Interviewer: Which surface does the binder cover on this target, an anti-sigma factor antagonist from Verrucomicrobiota?

Target: MIEIERPIFSLARRREMHHSRLLTNMSLPSPRNVLPLEGQIDLNVSAKVADSLAQLIKEKPARLVVDLSGVNYIDSSGLAVLINGMRDMEDFGGIFILAGVRDEVRPILESARLENFFLIFPSVDEALAAP

Starting minibinder: DDEDDDDDEDRDEREIEDLEQILPIIREIMERRERRARRAGRNLGPDERREIARIQRRRNRQAYKIYRAFKRLLEQLERRRRRRQ

Modelled complex:
């Protein structure tokens, strides 16, 4: 059987070298339990994203929204971080939400079959307003 | 134009590591969802328990499909690695 693997992880190495600036992705924590991310979410930044998620999750918010509207790529390291965050939120009954998934990222989620695994809204405002 | 031979091997190793991390997390998600569904139904009537169980089974079916797809990808990458040695 020929598996059609999208290039989900094919750019991780090159993007890693290209995006060595780690601080721009998480420089402004949100007071409303929103974590805005920018650029490529790969091995270079995944530890910092995980740390930021852990800090927000420690407060056990009812909702945690990861804003992906500035994100143009995510690799397996980034996916692992997001899946781990959803697990941690679900552990105490919180809701883990992705918002603003762009056209560059949506196929990555679809090829990994994650588009129905995560709760996804078009925007942060919609994610916060939902019942 | 020697762009990707070493990069392909490094990418494969990184994907193996990430998949080895992801697979147990997905399994844990499925187990925790089952535990929560059992707790949620303890003080409810039979109709409510059946509905909770139906929703839980649907959610875990999706997680299991993802688990199987990632497991197959991991096995393919591991076979490629072994052939290189």

Designer: Mostly a helical face and its neighboring loops. The target offers a hydrophobic patch around A80, I83, L114 and F117, with S76 and S77 at one end and the charged R87, E90 and D91 at the other. Two binder helices lie across it. Every structure and verdict here is computed, with no affinity measured. Each round is compared with the parent, the best design so far.

Interviewer: What comes of I25V, in the binder's first helix?

Designer: The calculation favors it, and it enters the parent. Valine is a carbon shorter than isoleucine yet touches the same target residues, I83, N84 and R87, so the contacts don't explain the gain.

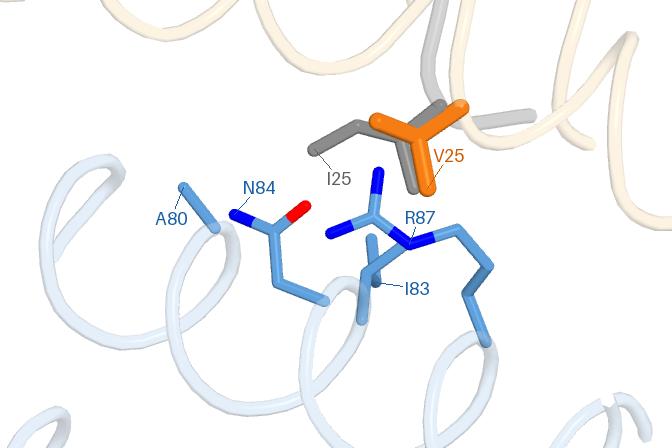
I25V beside target A80, I83, N84 and R87, with the old side chain gray, the new one orange and target residues blue. Dashes in these pictures mark polar contacts in a single prediction; a bond that most other predictions lack is treated as absent in the text.

Interviewer: And R14K, earlier in that helix?

Designer: That swap is disfavored, so arginine stays. Both side chains are positive and rest against target L43. Arginine's broad, flat tip may cover the leucine better, though that is an inference.

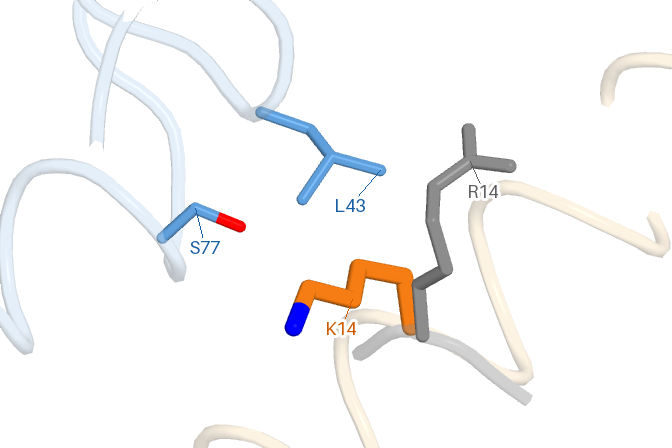
R14K with target L43 and S77.

Interviewer: How about A63S, in the second helix?

Designer: The calculation is indifferent. Either small residue just grazes target F117. Binder R33 gains a hydrogen bond to the F117 backbone, without evident benefit, and the parent keeps alanine.

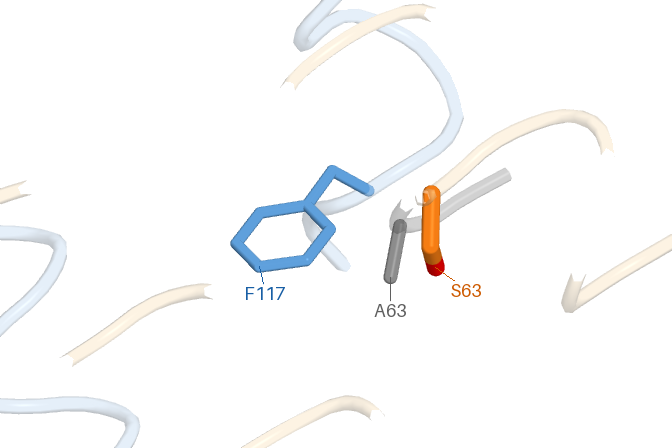
A63S near target F117.

Interviewer: What does I22M do in the first helix?

Designer: It is strongly favored and is carried forward. Isoleucine touches target A80 and I83; the longer, flexible methionine also reaches L79, probably filling this hydrophobic spot more fully. Binder I29 picks up target M86, and binder A69 meets target A112 and R113, although binder V25 loses target N84.

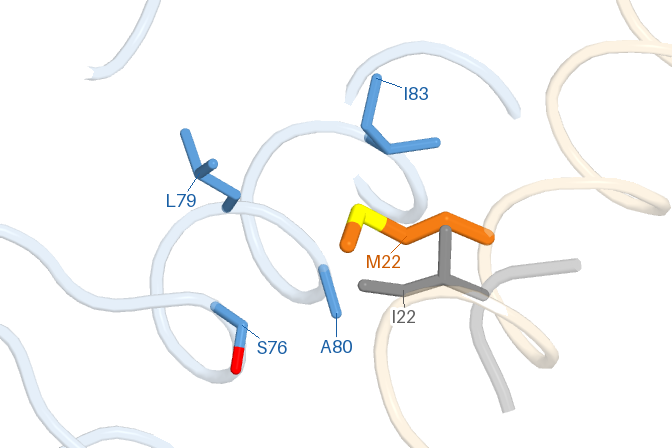
I22M with target S76, L79, A80 and I83.

Interviewer: And E28Q, along the same helix?

Designer: It comes out level, so glutamate stays. Packing and a salt bridge with target R87 give way to a hydrogen bond as the binder repositions. A neutral polar partner seems to serve that arginine adequately.

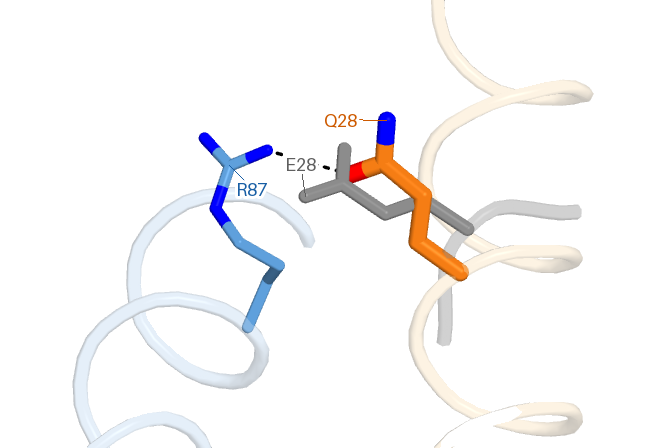
E28Q beside target R87.

Interviewer: What about Q62M, in the second helix?

Designer: Neither version is favored. Glutamine lies against target N116, and methionine adds F117. The extra hydrophobic contact brings no clear return, and the parent is unchanged.

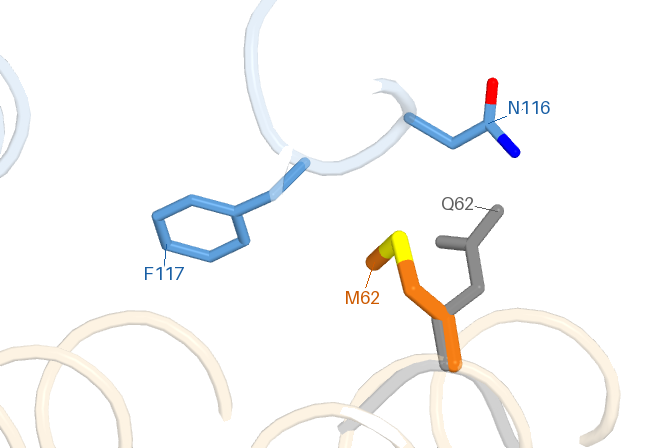
Q62M with target N116 and F117, the old binder overlaid on the new pose.

Interviewer: How does I26V fare in the first helix?

Designer: It ties with the parent and isn't adopted. Valine still reaches target I83 and F117, so isoleucine's extra carbon looks dispensable.

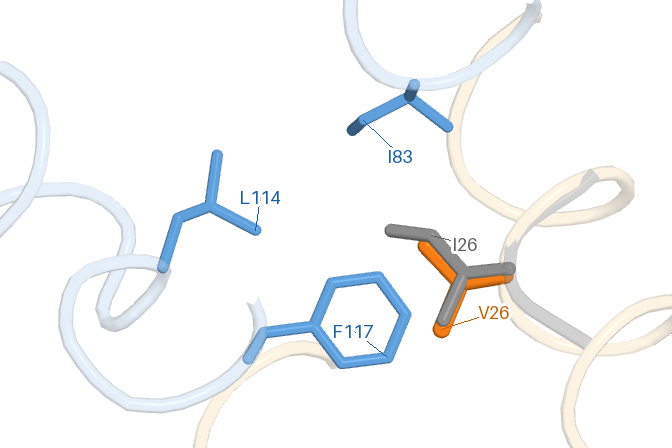
I26V near target I83, L114 and F117.

Interviewer: And L44S, in the binder's loop?

Designer: The calculation has no preference, and leucine remains. Neither residue makes lasting contact with the target, which fits the lack of effect.

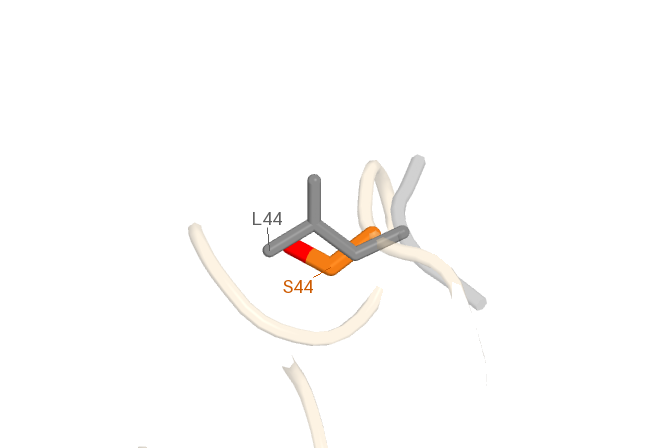
L44S, with the old binder overlaid on the new pose and no target residue close enough to draw.

Interviewer: What happens with I29Y, A37M, I52V and K65D together?

Designer: The set is heavily disfavored and is dropped. Y29 retains isoleucine's contacts with target M86, R87 and F117 and adds a hydrogen bond to E90. D65 loses lysine's contact with target R113, while positions 37 and 52 stay off the interface.

The binder also moves: its R14 leaves target L43, its D18 loses the backbone hydrogen bond to target S77, and its M22 leaves target I83. The bulky tyrosine could be displacing the helix, but no swap can be singled out.

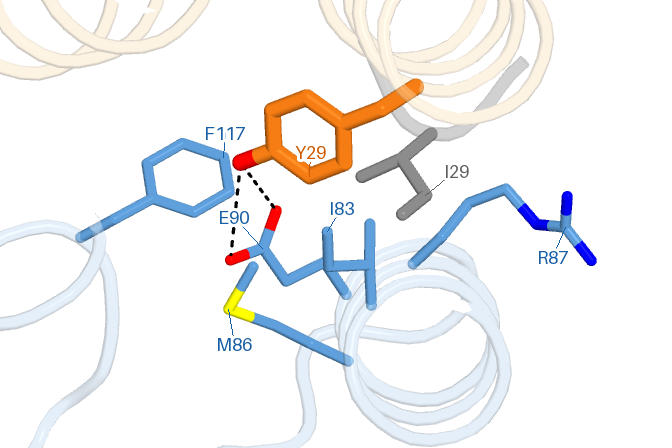
I29Y with target I83, M86, R87, E90 and F117, the old binder overlaid on the new pose.

Interviewer: What about I26Y on its own?

Designer: The calculation strongly disfavors it, so isoleucine stays. Tyrosine keeps target F117 but loses I83. Binder F70 gains target L114, while binder K65 loses target R113. Since valine is tolerated here, the likely trouble is a large, polar-tipped ring in a space suited to compact hydrophobic residues.

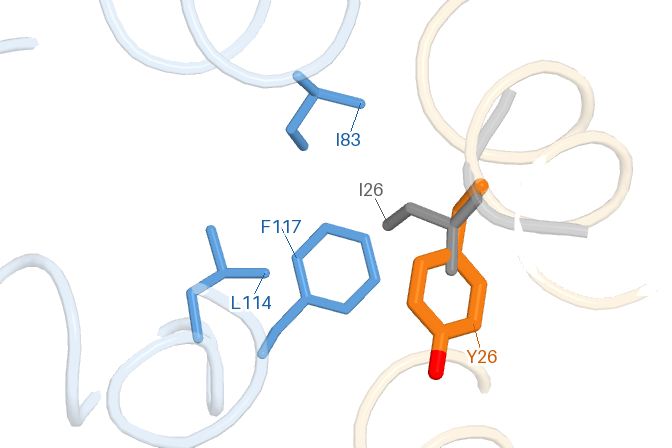
I26Y near target I83, L114 and F117.

Interviewer: And R33Q, A63V, K65A and F70A, spread over both helices?

Designer: They are sharply disfavored as a group, and none is kept. Q33 replaces the salt bridge to target E90 with a hydrogen bond and packing. Position 63 has no stable contact either way, A65 only brushes target R113, and A70 gives up phenylalanine's contact with target A112. The binder settles differently, and its E28 loses the salt bridge to target R87. Removing so much side-chain surface may be costly, but the blame can't be divided.

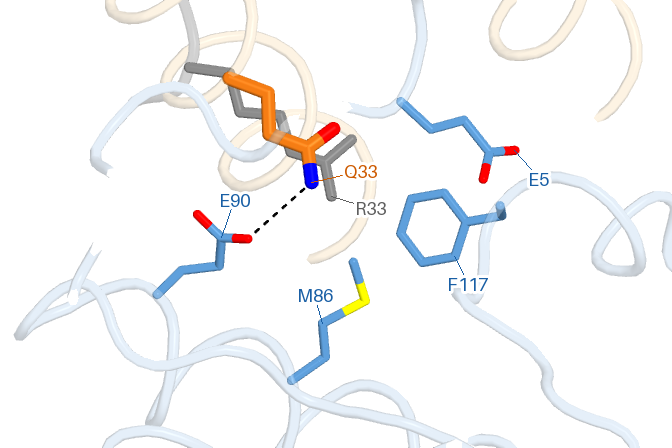
R33Q with target E5, M86, E90 and F117.

Interviewer: What does I66T bring to the second helix?

Designer: No real change in the calculation, so it isn't taken up. Isoleucine sits against target R113, L114 and F117; threonine keeps L114 and hydrogen-bonds to the R113 backbone. As the binder adjusts, its R59 bridges to target E90 and its F70 reaches target I83, while its I26 and I29 shed hydrophobic contacts. Gains and losses may cancel.

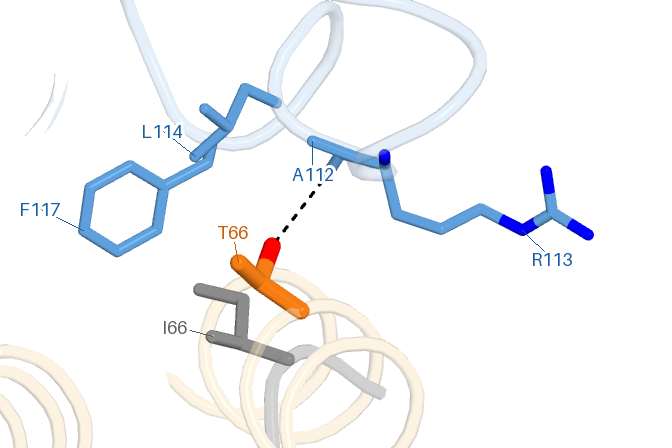
I66T with target A112, R113, L114 and F117, the old binder overlaid on the new pose.

Interviewer: And Q21E, in the first helix?

Designer: It is neither favored nor disfavored, and glutamine remains. Glutamine has no persistent target contact in this parent, and glutamate merely skims target N84, so the added charge has little to work with.

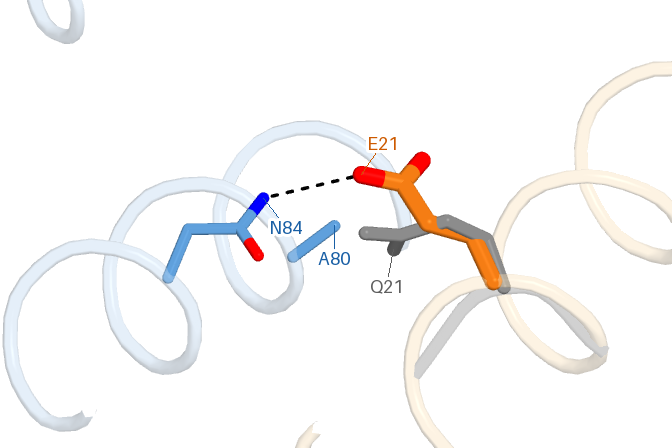
Q21E near target A80 and N84.

Interviewer: How about R33Y, farther along?

Designer: The result is even, and arginine is retained. Tyrosine trades the salt bridge with target E90 for a hydrogen bond and packing, and binder R32 also comes against E90. Positive charge apparently isn't essential at position 33.

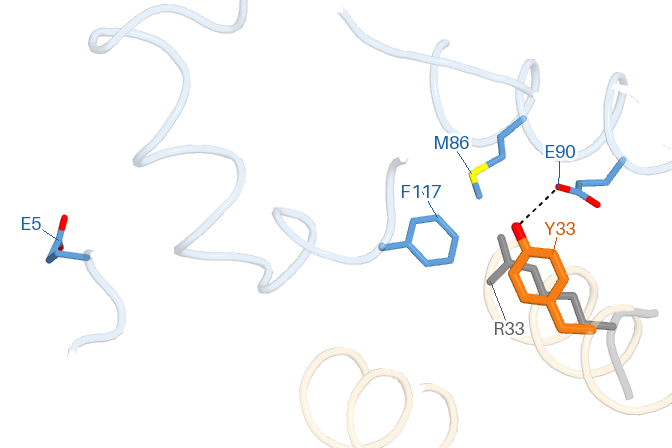
R33Y with target E5, M86, E90 and F117.

Interviewer: And R33E at the same position?

Designer: That one is strongly disfavored and discarded. The prediction can't place the binder reliably, so there are no new contacts to read. Arginine pairs with target E90, whereas glutamate would face it with a like charge. Repulsion is a plausible cause, given that neutral tyrosine is tolerated.

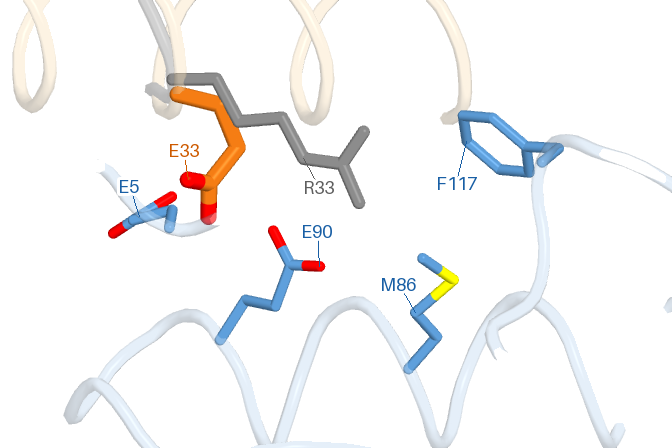
R33E overlaid on the parent's pose, with target E5, M86, E90 and F117.

Interviewer: What comes of combining E28Q, R32H, A37R and L73E?

Designer: The calculation disfavors the combination, and the parent stands. Q28 loses the salt bridge to target R87 and hardly reaches it. H32 exchanges arginine's salt bridge with target D91 for a hydrogen bond to the E90 backbone. E73 leaves leucine's partner, target A112, for P7 and I8, while position 37 remains out of contact. E28Q alone is neutral, which points toward the other swaps or their combined effect.

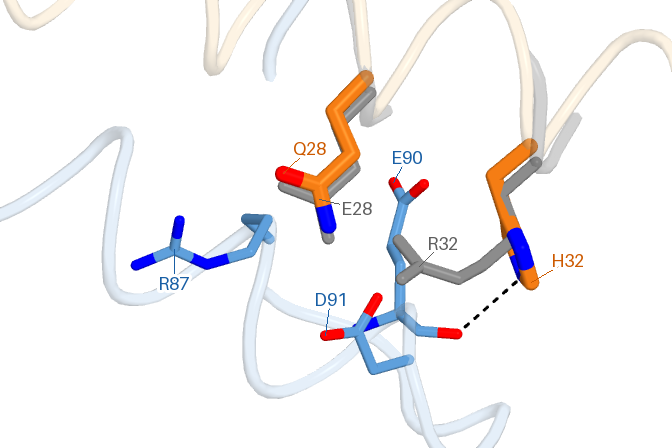
R32H and E28Q with target R87, E90 and D91, the old binder overlaid on the new pose.

Interviewer: What about V25L, in the first helix?

Designer: It draws with the parent, which keeps valine. Both touch target I83, but leucine meets N84 in place of R87. Since this larger residue is accepted, valine's earlier advantage over isoleucine probably isn't just about size.

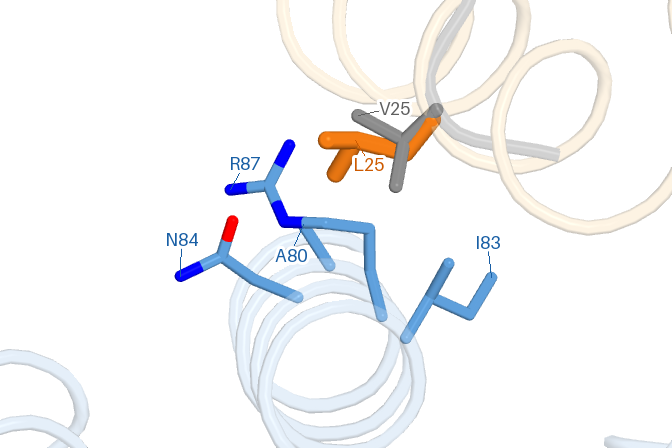
V25L beside target A80, I83, N84 and R87.

Interviewer: And E15Q, I26V, R32I and I66V together?

Designer: The calculation favors this set, and it becomes the parent. I32 gives up the salt bridge to target D91 and lies against R87, E90 and D91, presumably along their carbon stems. As the binder shifts, its R35 takes over the bridge to D91, its R36 reaches target G93, and its V25 regains target N84.

V66 keeps target R113, L114 and F117, V26 now only grazes target I83, and position 15 skims target S76 as before. Binder I29 loses target F117, and binder A69 loses target R113. The reorganized charged end may help, but no single swap earns the credit; I26V alone is neutral.

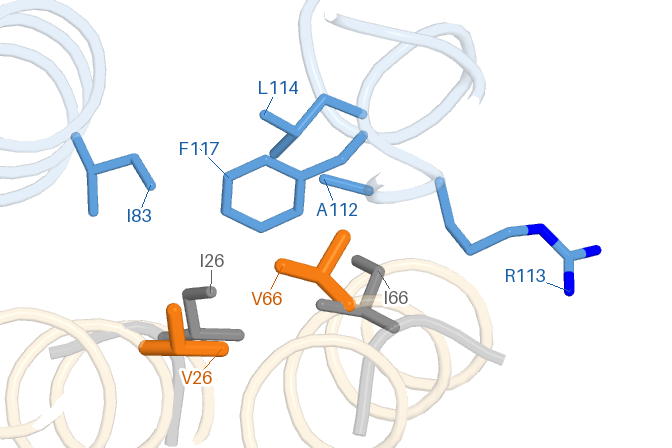
I66V and I26V with target I83, A112, R113, L114 and F117.

Interviewer: Which design is best overall?

Designer: That one, carrying E15Q, I22M, V25 in place of isoleucine, I26V, R32I and I66V. It is strongly favored over the start, and its interface is predicted with confidence.

Final design: DDEDDDDDEDRDERQIEDLEQMLPVVREIMEIRERRARRAGRNLGPDERREIARIQRRRNRQAYKVYRAFKRLLEQLERRRRRRQ

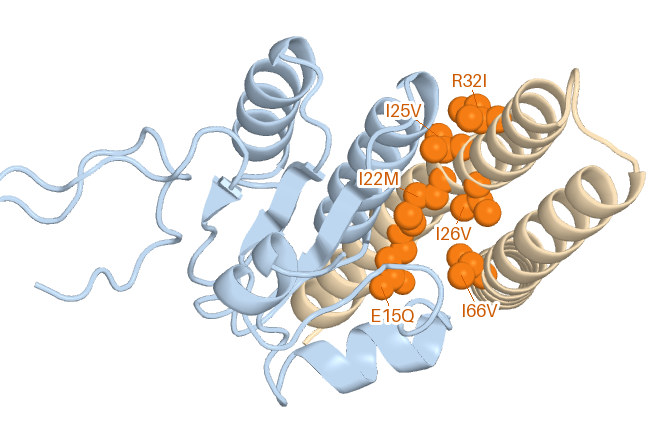
The final complex, with the target pale blue, the binder pale orange and side chains that differ from the start as orange spheres.

Interviewer: So what does this target want from a binder?

Designer: The predictions favor a hydrophobic center with polar partners at its ends. The clearest gain is methionine at binder position 22, against target L79, A80 and I83. Around it, valine or leucine suits 25, and isoleucine or valine suits 26. Binder I29 covers target M86 and R87, V66 covers target R113, L114 and F117, and F70 meets target I83 and A112, though the contributions of I29 and F70 aren't isolated.

At one end, arginine is preferred to lysine at 14, beside target L43, and binder D18, never varied, hydrogen-bonds to target S76 and S77. At the other, glutamate or glutamine at 28 serves target R87, and arginine or tyrosine at 33 serves target E90. Isoleucine at 32 fits in the favored set, with binder R35 bridging to target D91.

The predictions argue most clearly against tyrosine at 26 and a negative charge at 33, and they caution against added contacts that come with dislodging the first helix.